# Side-chain changes in a minibinder against HypA

The minibinder covers a largely helical surface of the hydrogenase maturation factor HypA, where a patch of nonpolar side chains is bordered by acidic ones. All structures and outcomes described here are computed, and none has been tested by experiment.

Target sequence: MHELALGEAIVDTVRRHAGGRSVRRVTARIGHMRQVVPDALQFAWEMLTDGSDLAGCRLEIDHVPAVITCRGCGSTTTLEFPILLCDACDSADVELVSGEEFLVATMDVAEEVSSSSSTTTGDDSAVS

Starting binder sequence: QSEEEIEAIAKRIAEEIRRIVKELGASSEEEKKDLYFYLLFPLYKEFKKLGIKNRKQIMKRLFRLLFNQ

Predicted starting complex, target first:
């Protein structure tokens, strides 16, 4: 999946769930099998969010390893390359246990404290 | 570098990227967007390697010019 399209999907998801709140940080869990280049996704995120309601929001990418279980020999392997073959016996009869994740896991919203809203009619002459 | 210099550099690069994408035969907006990003990310990495100080500002302007934002 192209990193630009992934970035767009994350932006859309964040906007749908933010409810108009300011979002400071987003964590996305992305599986190894997605073949995402983290720097490319970060670049896409910066370009897509610049000058928008998400400007300054940071994207964190949590990598999820690709783990297979071989149905032929029972081995469990964490894959280095996104190739569904058992390292022990070269069988392609494997089950992918993890590594296909793509989701927004957390969104940290900023809670803004207005410093001046209480002074709109602050003509109580305080005597010092 | 001034904002005027950044704009001029970004406009010149955007014109070249549009020309390249047209020569590659992209016809749909989706194909164009994919090719723009395919060209922009390596360009940004090259700017980083060369130590271009205003590289993020140039790339942000370039992105807006190509994606009409």
């Amino acid at each position: 999946m192209h990193e630009l399209a992934l970035g767009e999907a994350i932006v859309d998801t964040v906007r749908r769930h933010a409810g108009g709140r300011s979002v400071r940080r987003v964590t996305a869990r992305i599986g190894h099998m997605r073949q995402v280049v983290p720097d490319a996704l970060q670049f896409a995120w910066e370009m897509l969010t610049d000058g928008s309601d998400l400007a300054g929001c940071r994207l964190e990418i949590d990598h999820v390893p690709a783990v297979i279980t071989c149905r032929g020999c029972g081995s469990t392997t964490t894959l280095e390359f996104p190739i569904l073959l058992c390292d022990a016996c070269d069988s392609a009869d494997v089950e992918l246990v993890s590594g296909e994740e793509f989701l927004v896991a957390t969104m940290d919203v900023a809670e803004e404290v207005s410093s001046s809203s209480s002074t709109t009619t602050g003509d109580d002459s305080a005597v010092s | 570098q001034s904002e005027e210099e950044i704009e001029a550099i970004a406009k010149r690069i955007a014109e070249e990227i549009r020309r390249i994408v047209k020569e590659l035969g992209a016809s749909s907006e989706e194909e164009k967007k994919d090719l723009y990003f395919y060209l922009l990310f390596p360009l940004y990495k090259e700017f980083k390697k060369l130590g271009i100080k205003n590289r993020k500002q140039i790339m942000k302007r370039l992105f807006r010019l190509l994606f009409n934002q």

The 69-residue binder meets HypA through its helices 2 and 3. The target's patch comprises L4, A40, F43, A44, M47 and L48, and its border includes E3, E8, D39, E46 and D50. Each round changes the template, meaning the best design so far, and is judged against it. All changes are in the binder.

## Round 1: D34→Y + F41→M

In helix 2, D34 has no lasting contact with HypA, while F41 rests against target D39, A40 and F43. The mutant should bind less avidly than the template. It has no reliably modelled pose. Loss of the ring at 41 may be responsible, although the new tyrosine could contribute.

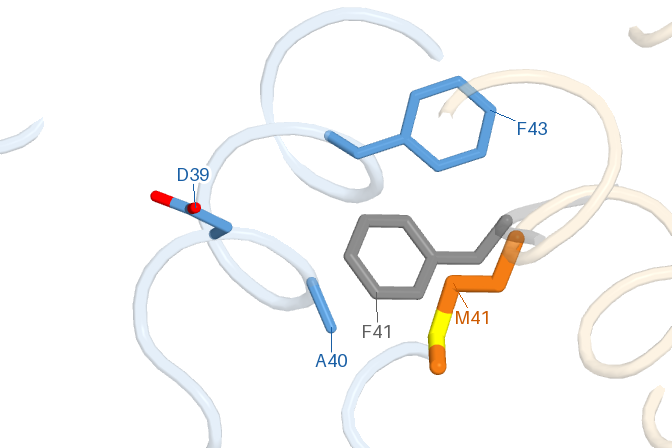
F41→M overlaid on the template pose, with the old side chain gray, the new one orange and target D39, A40 and F43 blue. Each close-up shows one of several predicted models, with close polar atoms joined by dashes; the description keeps to bonds found in a majority of the models.

## Round 2: F41→G + K60→L

F41 changes again, now with K60 of helix 3, which lies against target M47 and forms a salt bridge with D50. The predicted effect is to reduce binding sharply. No dependable pose emerges. Glycine has no side chain to pack and leucine no charge to pair, so both helices probably lose a hold.

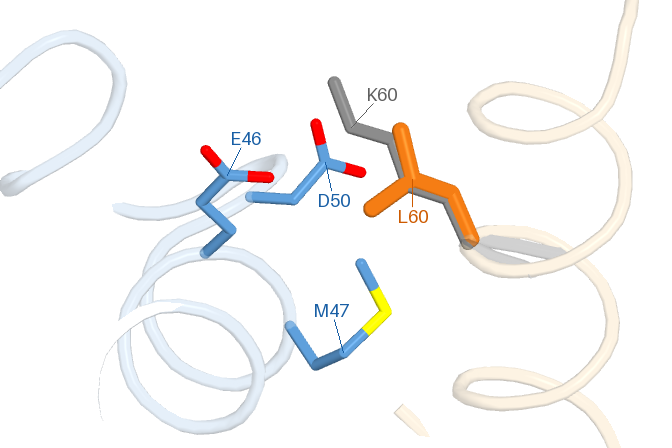
K60→L overlaid on the template pose, beside target E46, M47 and D50.

## Round 3: F41→W + F67→L

F41 covers target D39, A40 and F43, and F67, in helix 3, touches target L4. In a word, the prediction is neutral, and the template stays. W41 keeps the same partners, whereas L67 has no steady one. Binder K33 gains contact with target L4, and binder F37 loses target A40. Position 41 seems to accept a larger ring, though opposing effects could be cancelling.

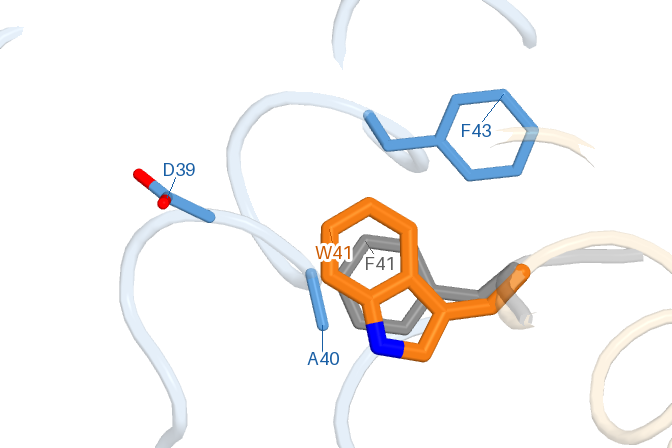
F41→W beside target D39, A40 and F43.

## Round 4: Y44→I + K56→N

Y44, in helix 2, leans on target F43, and K56, in helix 3, pairs with target E46. This mutant is expected to bind less tightly than the template. Its placement is uncertain, and the cause could be the missing ring, the short polar asparagine, or both.

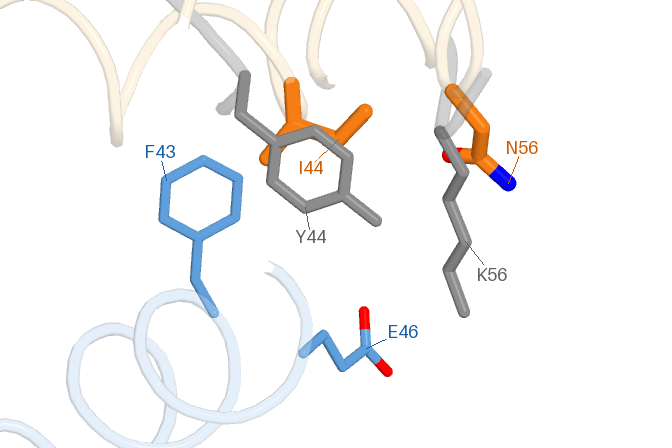
Y44→I + K56→N beside target F43 and E46.

## Round 5: L40→F + Y44→L

L40 and Y44, a turn apart on helix 2, both contact target F43. The changes greatly reduce predicted binding. The complex cannot be modelled with confidence, but the result suggests that the aliphatic and aromatic side chains here cannot simply trade places.

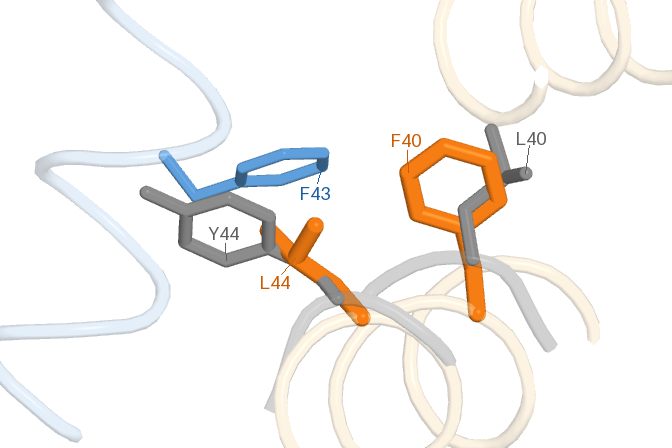
L40→F + Y44→L beside target F43.

## Round 6: K60→R + F67→D

K60 meets target M47 and D50, while F67 covers target L4. The predicted verdict is worse, with no trustworthy pose. Arginine preserves the charge, so suspicion falls more on aspartate, which would bring a negative charge to a nonpolar spot on an acidic surface. Neither change is tested alone.

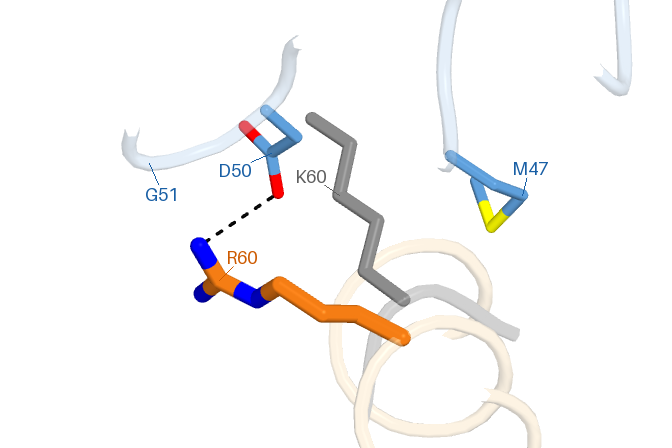
K60→R beside target M47, D50 and G51.

## Round 7: K33→E + F37→V

In helix 2, K33 forms a salt bridge with target E8, and F37 spans target E3, L4, A40, F43 and A44. The mutant should bind far less avidly than the template. Its contacts cannot be assigned reliably. Glutamate probably repels target E8, and valine is likely too small to replace the ring.

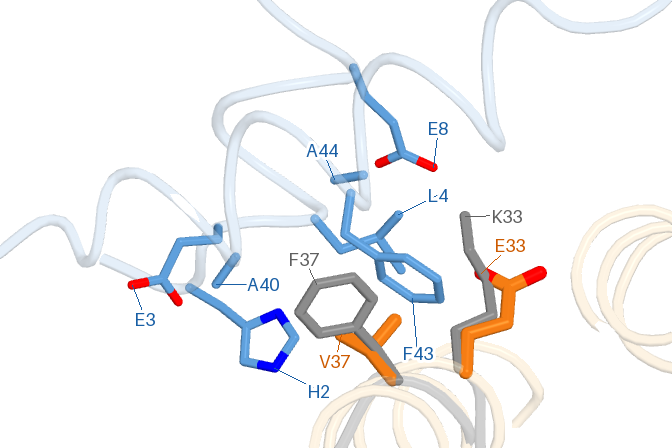
K33→E + F37→V overlaid on the template pose, near target residues including L4, E8, A40 and F43.

## Round 8: K33→H + F63→V

K33 pairs with target E8, and F63, in helix 3, sits among target L4, M47 and L48. The changes cut predicted binding severely and leave no convincing pose. Histidine is shorter than lysine and mostly uncharged, and valine would leave a gap, so both charge pairing and packing may suffer.

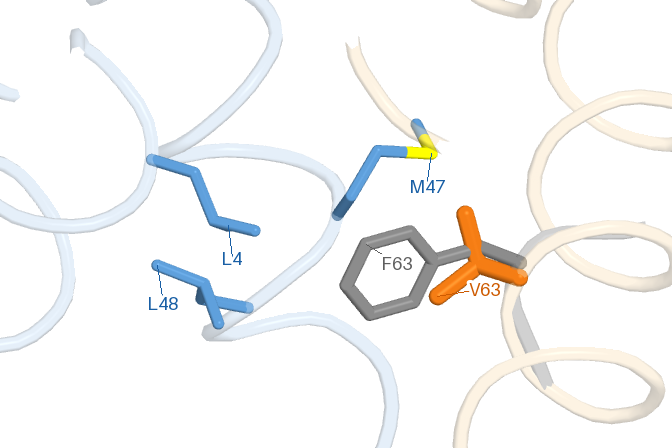
F63→V overlaid on the template pose, beside target L4, M47 and L48.

## Round 9: K33→R + K56→L

These lysines form salt bridges with target E8 and E46, respectively. The prediction is far better, and the mutant becomes the template. R33 keeps the bridge to E8, while L56 lies against E46 without one. Arginine may engage the carboxylate more effectively, or leucine may favor the helix and its packing, but the credit cannot be divided.

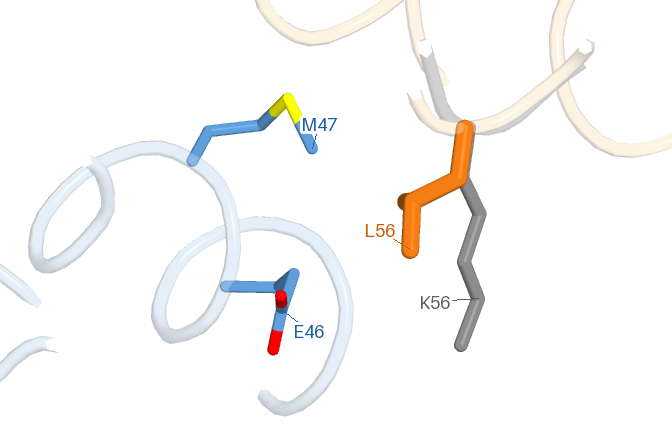
K56→L beside target E46 and M47.

## Round 10: Y44→V + F67→V

Y44 touches target F43, and F67 touches target L4. The mutant should bind much more weakly than the new template. Both valines keep those partners, while binder Y38 gains target M1 and binder M59 loses target M47. Valine presumably buries less surface than a ring, even where the contact survives.

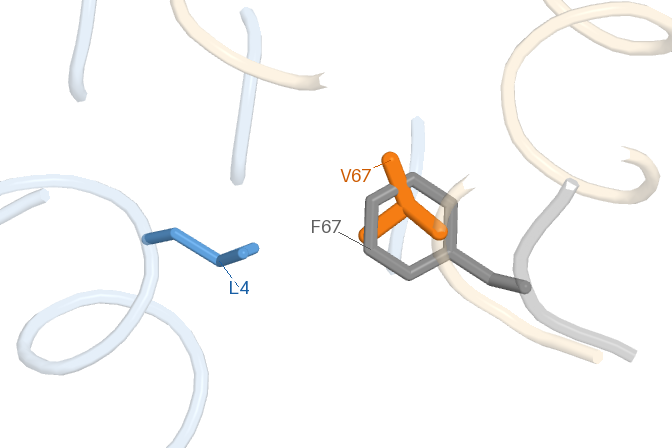
F67→V beside target L4.

## Round 11: L40→V + F63→W

L40 adjoins target F43, and F63 fits against target L4, M47 and L48. The computed effect is a steep fall in binding, without a credible pose. Valine may be too short for its site, or tryptophan too bulky for its own.

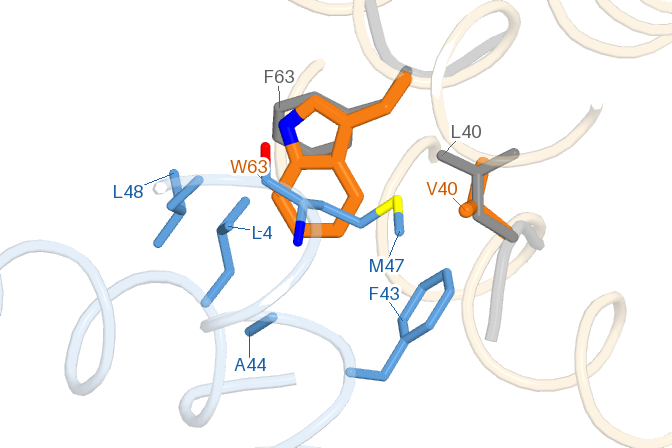
L40→V + F63→W overlaid on the template pose, beside target L4, F43, A44, M47 and L48.

## Round 12: D34→Q + F41→V

D34 has no steady partner, while F41 contacts target D39, A40 and F43. In short, the prediction is far worse. The binder adopts a different pose, in which V41 reaches only F43 and Q34 remains unengaged. The ring may therefore help to set the binder's orientation.

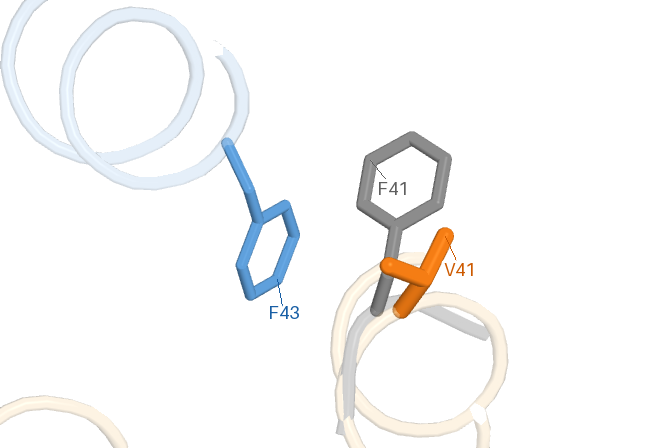
F41→V beside target F43, with the old binder overlaid on the new pose.

## Round 13: Y38→F + F41→I

Y38, in helix 2, makes no persistent target contact, unlike F41 on target D39, A40 and F43. The mutant should hold HypA far less firmly than the template does. Its pose is unresolved. Although Y38→F may contribute, the result again suggests that hydrophobicity alone is insufficient at 41.

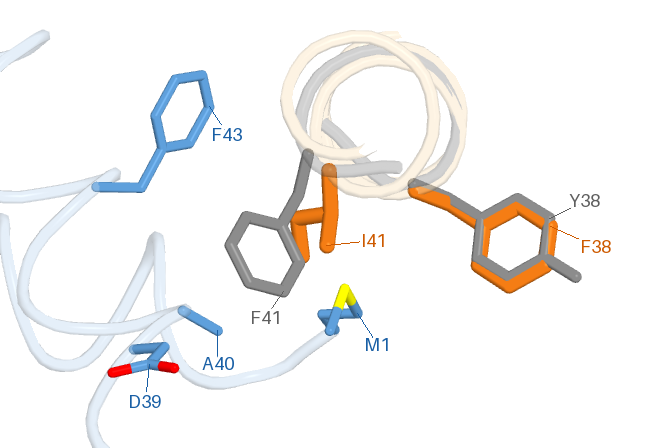
Y38→F + F41→I overlaid on the template pose, beside target M1, D39, A40 and F43.

## Round 14: Y38→I + M59→I

The unengaged Y38 changes with M59 of helix 3, which touches target F43 and M47. Together the changes greatly weaken predicted binding. I38 finds no steady partner and I59 keeps those of methionine, but binder F63 loses target L4 and L48. A side chain branched close to the backbone at 59 may disturb the seating of helix 3.

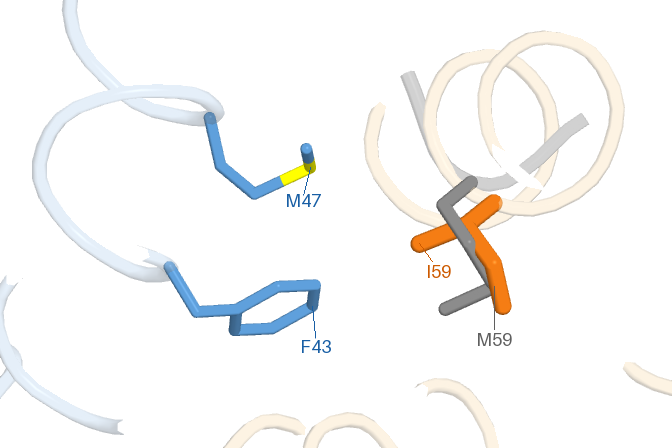
M59→I beside target F43 and M47.

## Round 15: R33→V + R64→N

R33 bridges to target E8, and R64, in helix 3, to target D50. The computed verdict is much worse, and the binder cannot be placed reliably. Neither replacement is charged, so weaker attraction to the acidic border is a likely cause.

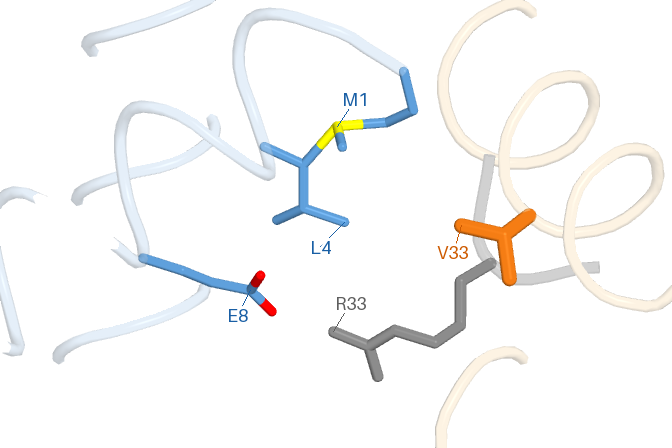
R33→V beside target M1, L4 and E8.

## Round 16: M59→T + K60→R

M59 rests on target F43 and M47. In this template, K60 touches target M47 and pairs with both E46 and D50. The mutant should bind less avidly. T59 retains its partners, and R60 keeps the salt bridges but no longer packs against E46. Such similar contacts explain little of the decline.

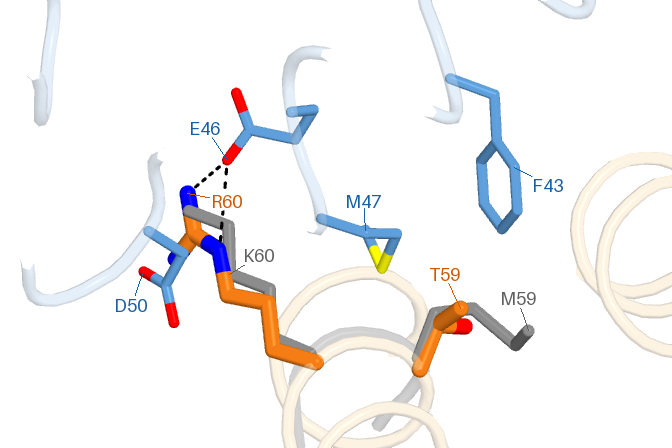
M59→T + K60→R beside target F43, E46, M47 and D50.

## Round 17: P42→Q + M59→A

P42 lies within helix 2 without a regular target contact, and M59 meets target F43 and M47. The changes boost predicted binding and both enter the template. Q42 stays unengaged, A59 keeps the partners of methionine, and binder Y38 and F41 now reach target M1. Removing proline may regularize helix 2, or alanine may permit a closer approach.

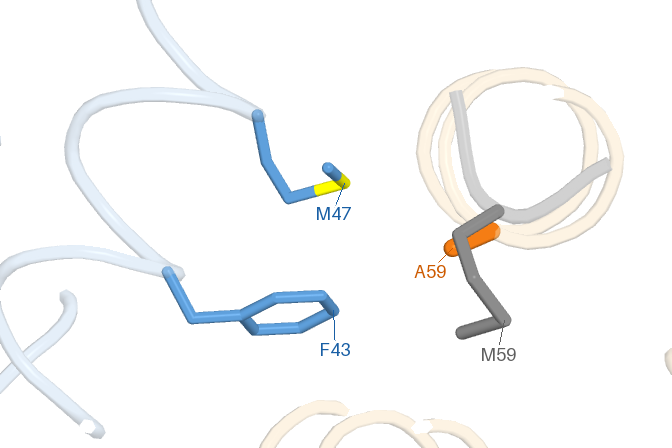
M59→A beside target F43 and M47.

## Round 18: K60→I + F63→I

K60 engages target E46, M47 and D50, and F63 covers target L4, M47 and L48. Put briefly, the prediction is far worse. No secure pose is found, plausibly because isoleucine can reproduce neither the salt bridges nor the broad face of the ring.

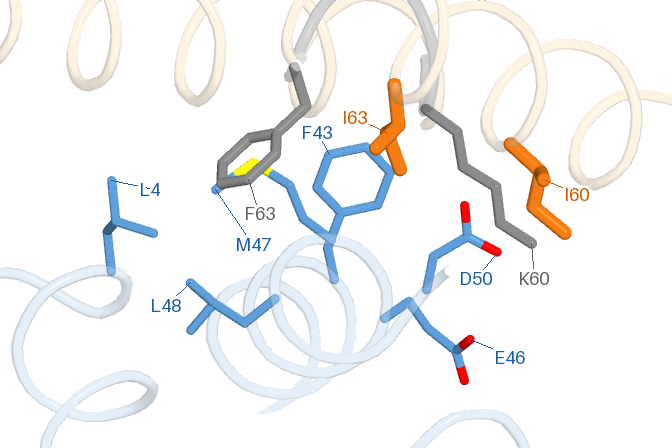
K60→I + F63→I beside target L4, F43, E46, M47, L48 and D50.

## The design carrying K33→R + P42→Q + K56→L + M59→A

The best design is that of round 17. Its interface is modelled with confidence, and it is predicted to bind far better than the starting binder.

Final binder sequence: QSEEEIEAIAKRIAEEIRRIVKELGASSEEEKRDLYFYLLFQLYKEFKKLGIKNRLQIAKRLFRLLFNQ

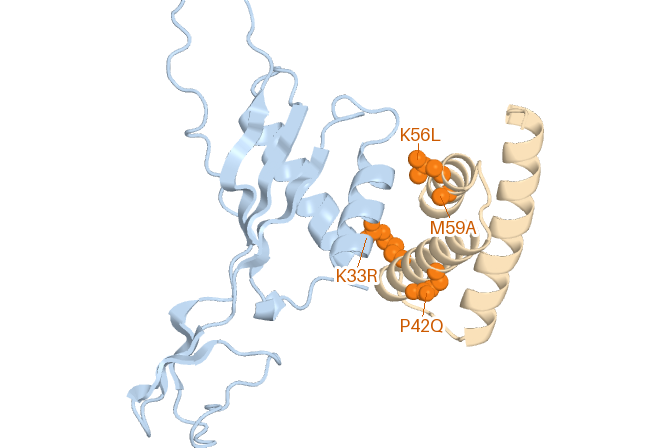
The final complex, with HypA pale blue, the binder pale orange and the side chains that differ from the start as orange spheres.

## What the predictions favor against HypA

The predictions favor an aromatic core on the binder. F37, F41 and Y44, assisted by L40, gather around target F43, while F63 covers target L4, M47 and L48, and F67 adds to the cover of L4. Tryptophan appears tolerable at 41. At the border, the favored side chains are long and positive, with binder R33 facing target E8 and binder K60 facing target E46 and D50. Helix-friendly residues at binder positions 42, 56 and 59 accompany the gains, and the original salt bridge from 56 appears dispensable.

The predictions disfavor replacing the core rings with smaller or branched side chains, removing the positive charge at 33 or 60, and placing isoleucine or threonine at 59 or an acid at 67. Because the changes come in pairs, each preference for a single position remains an inference.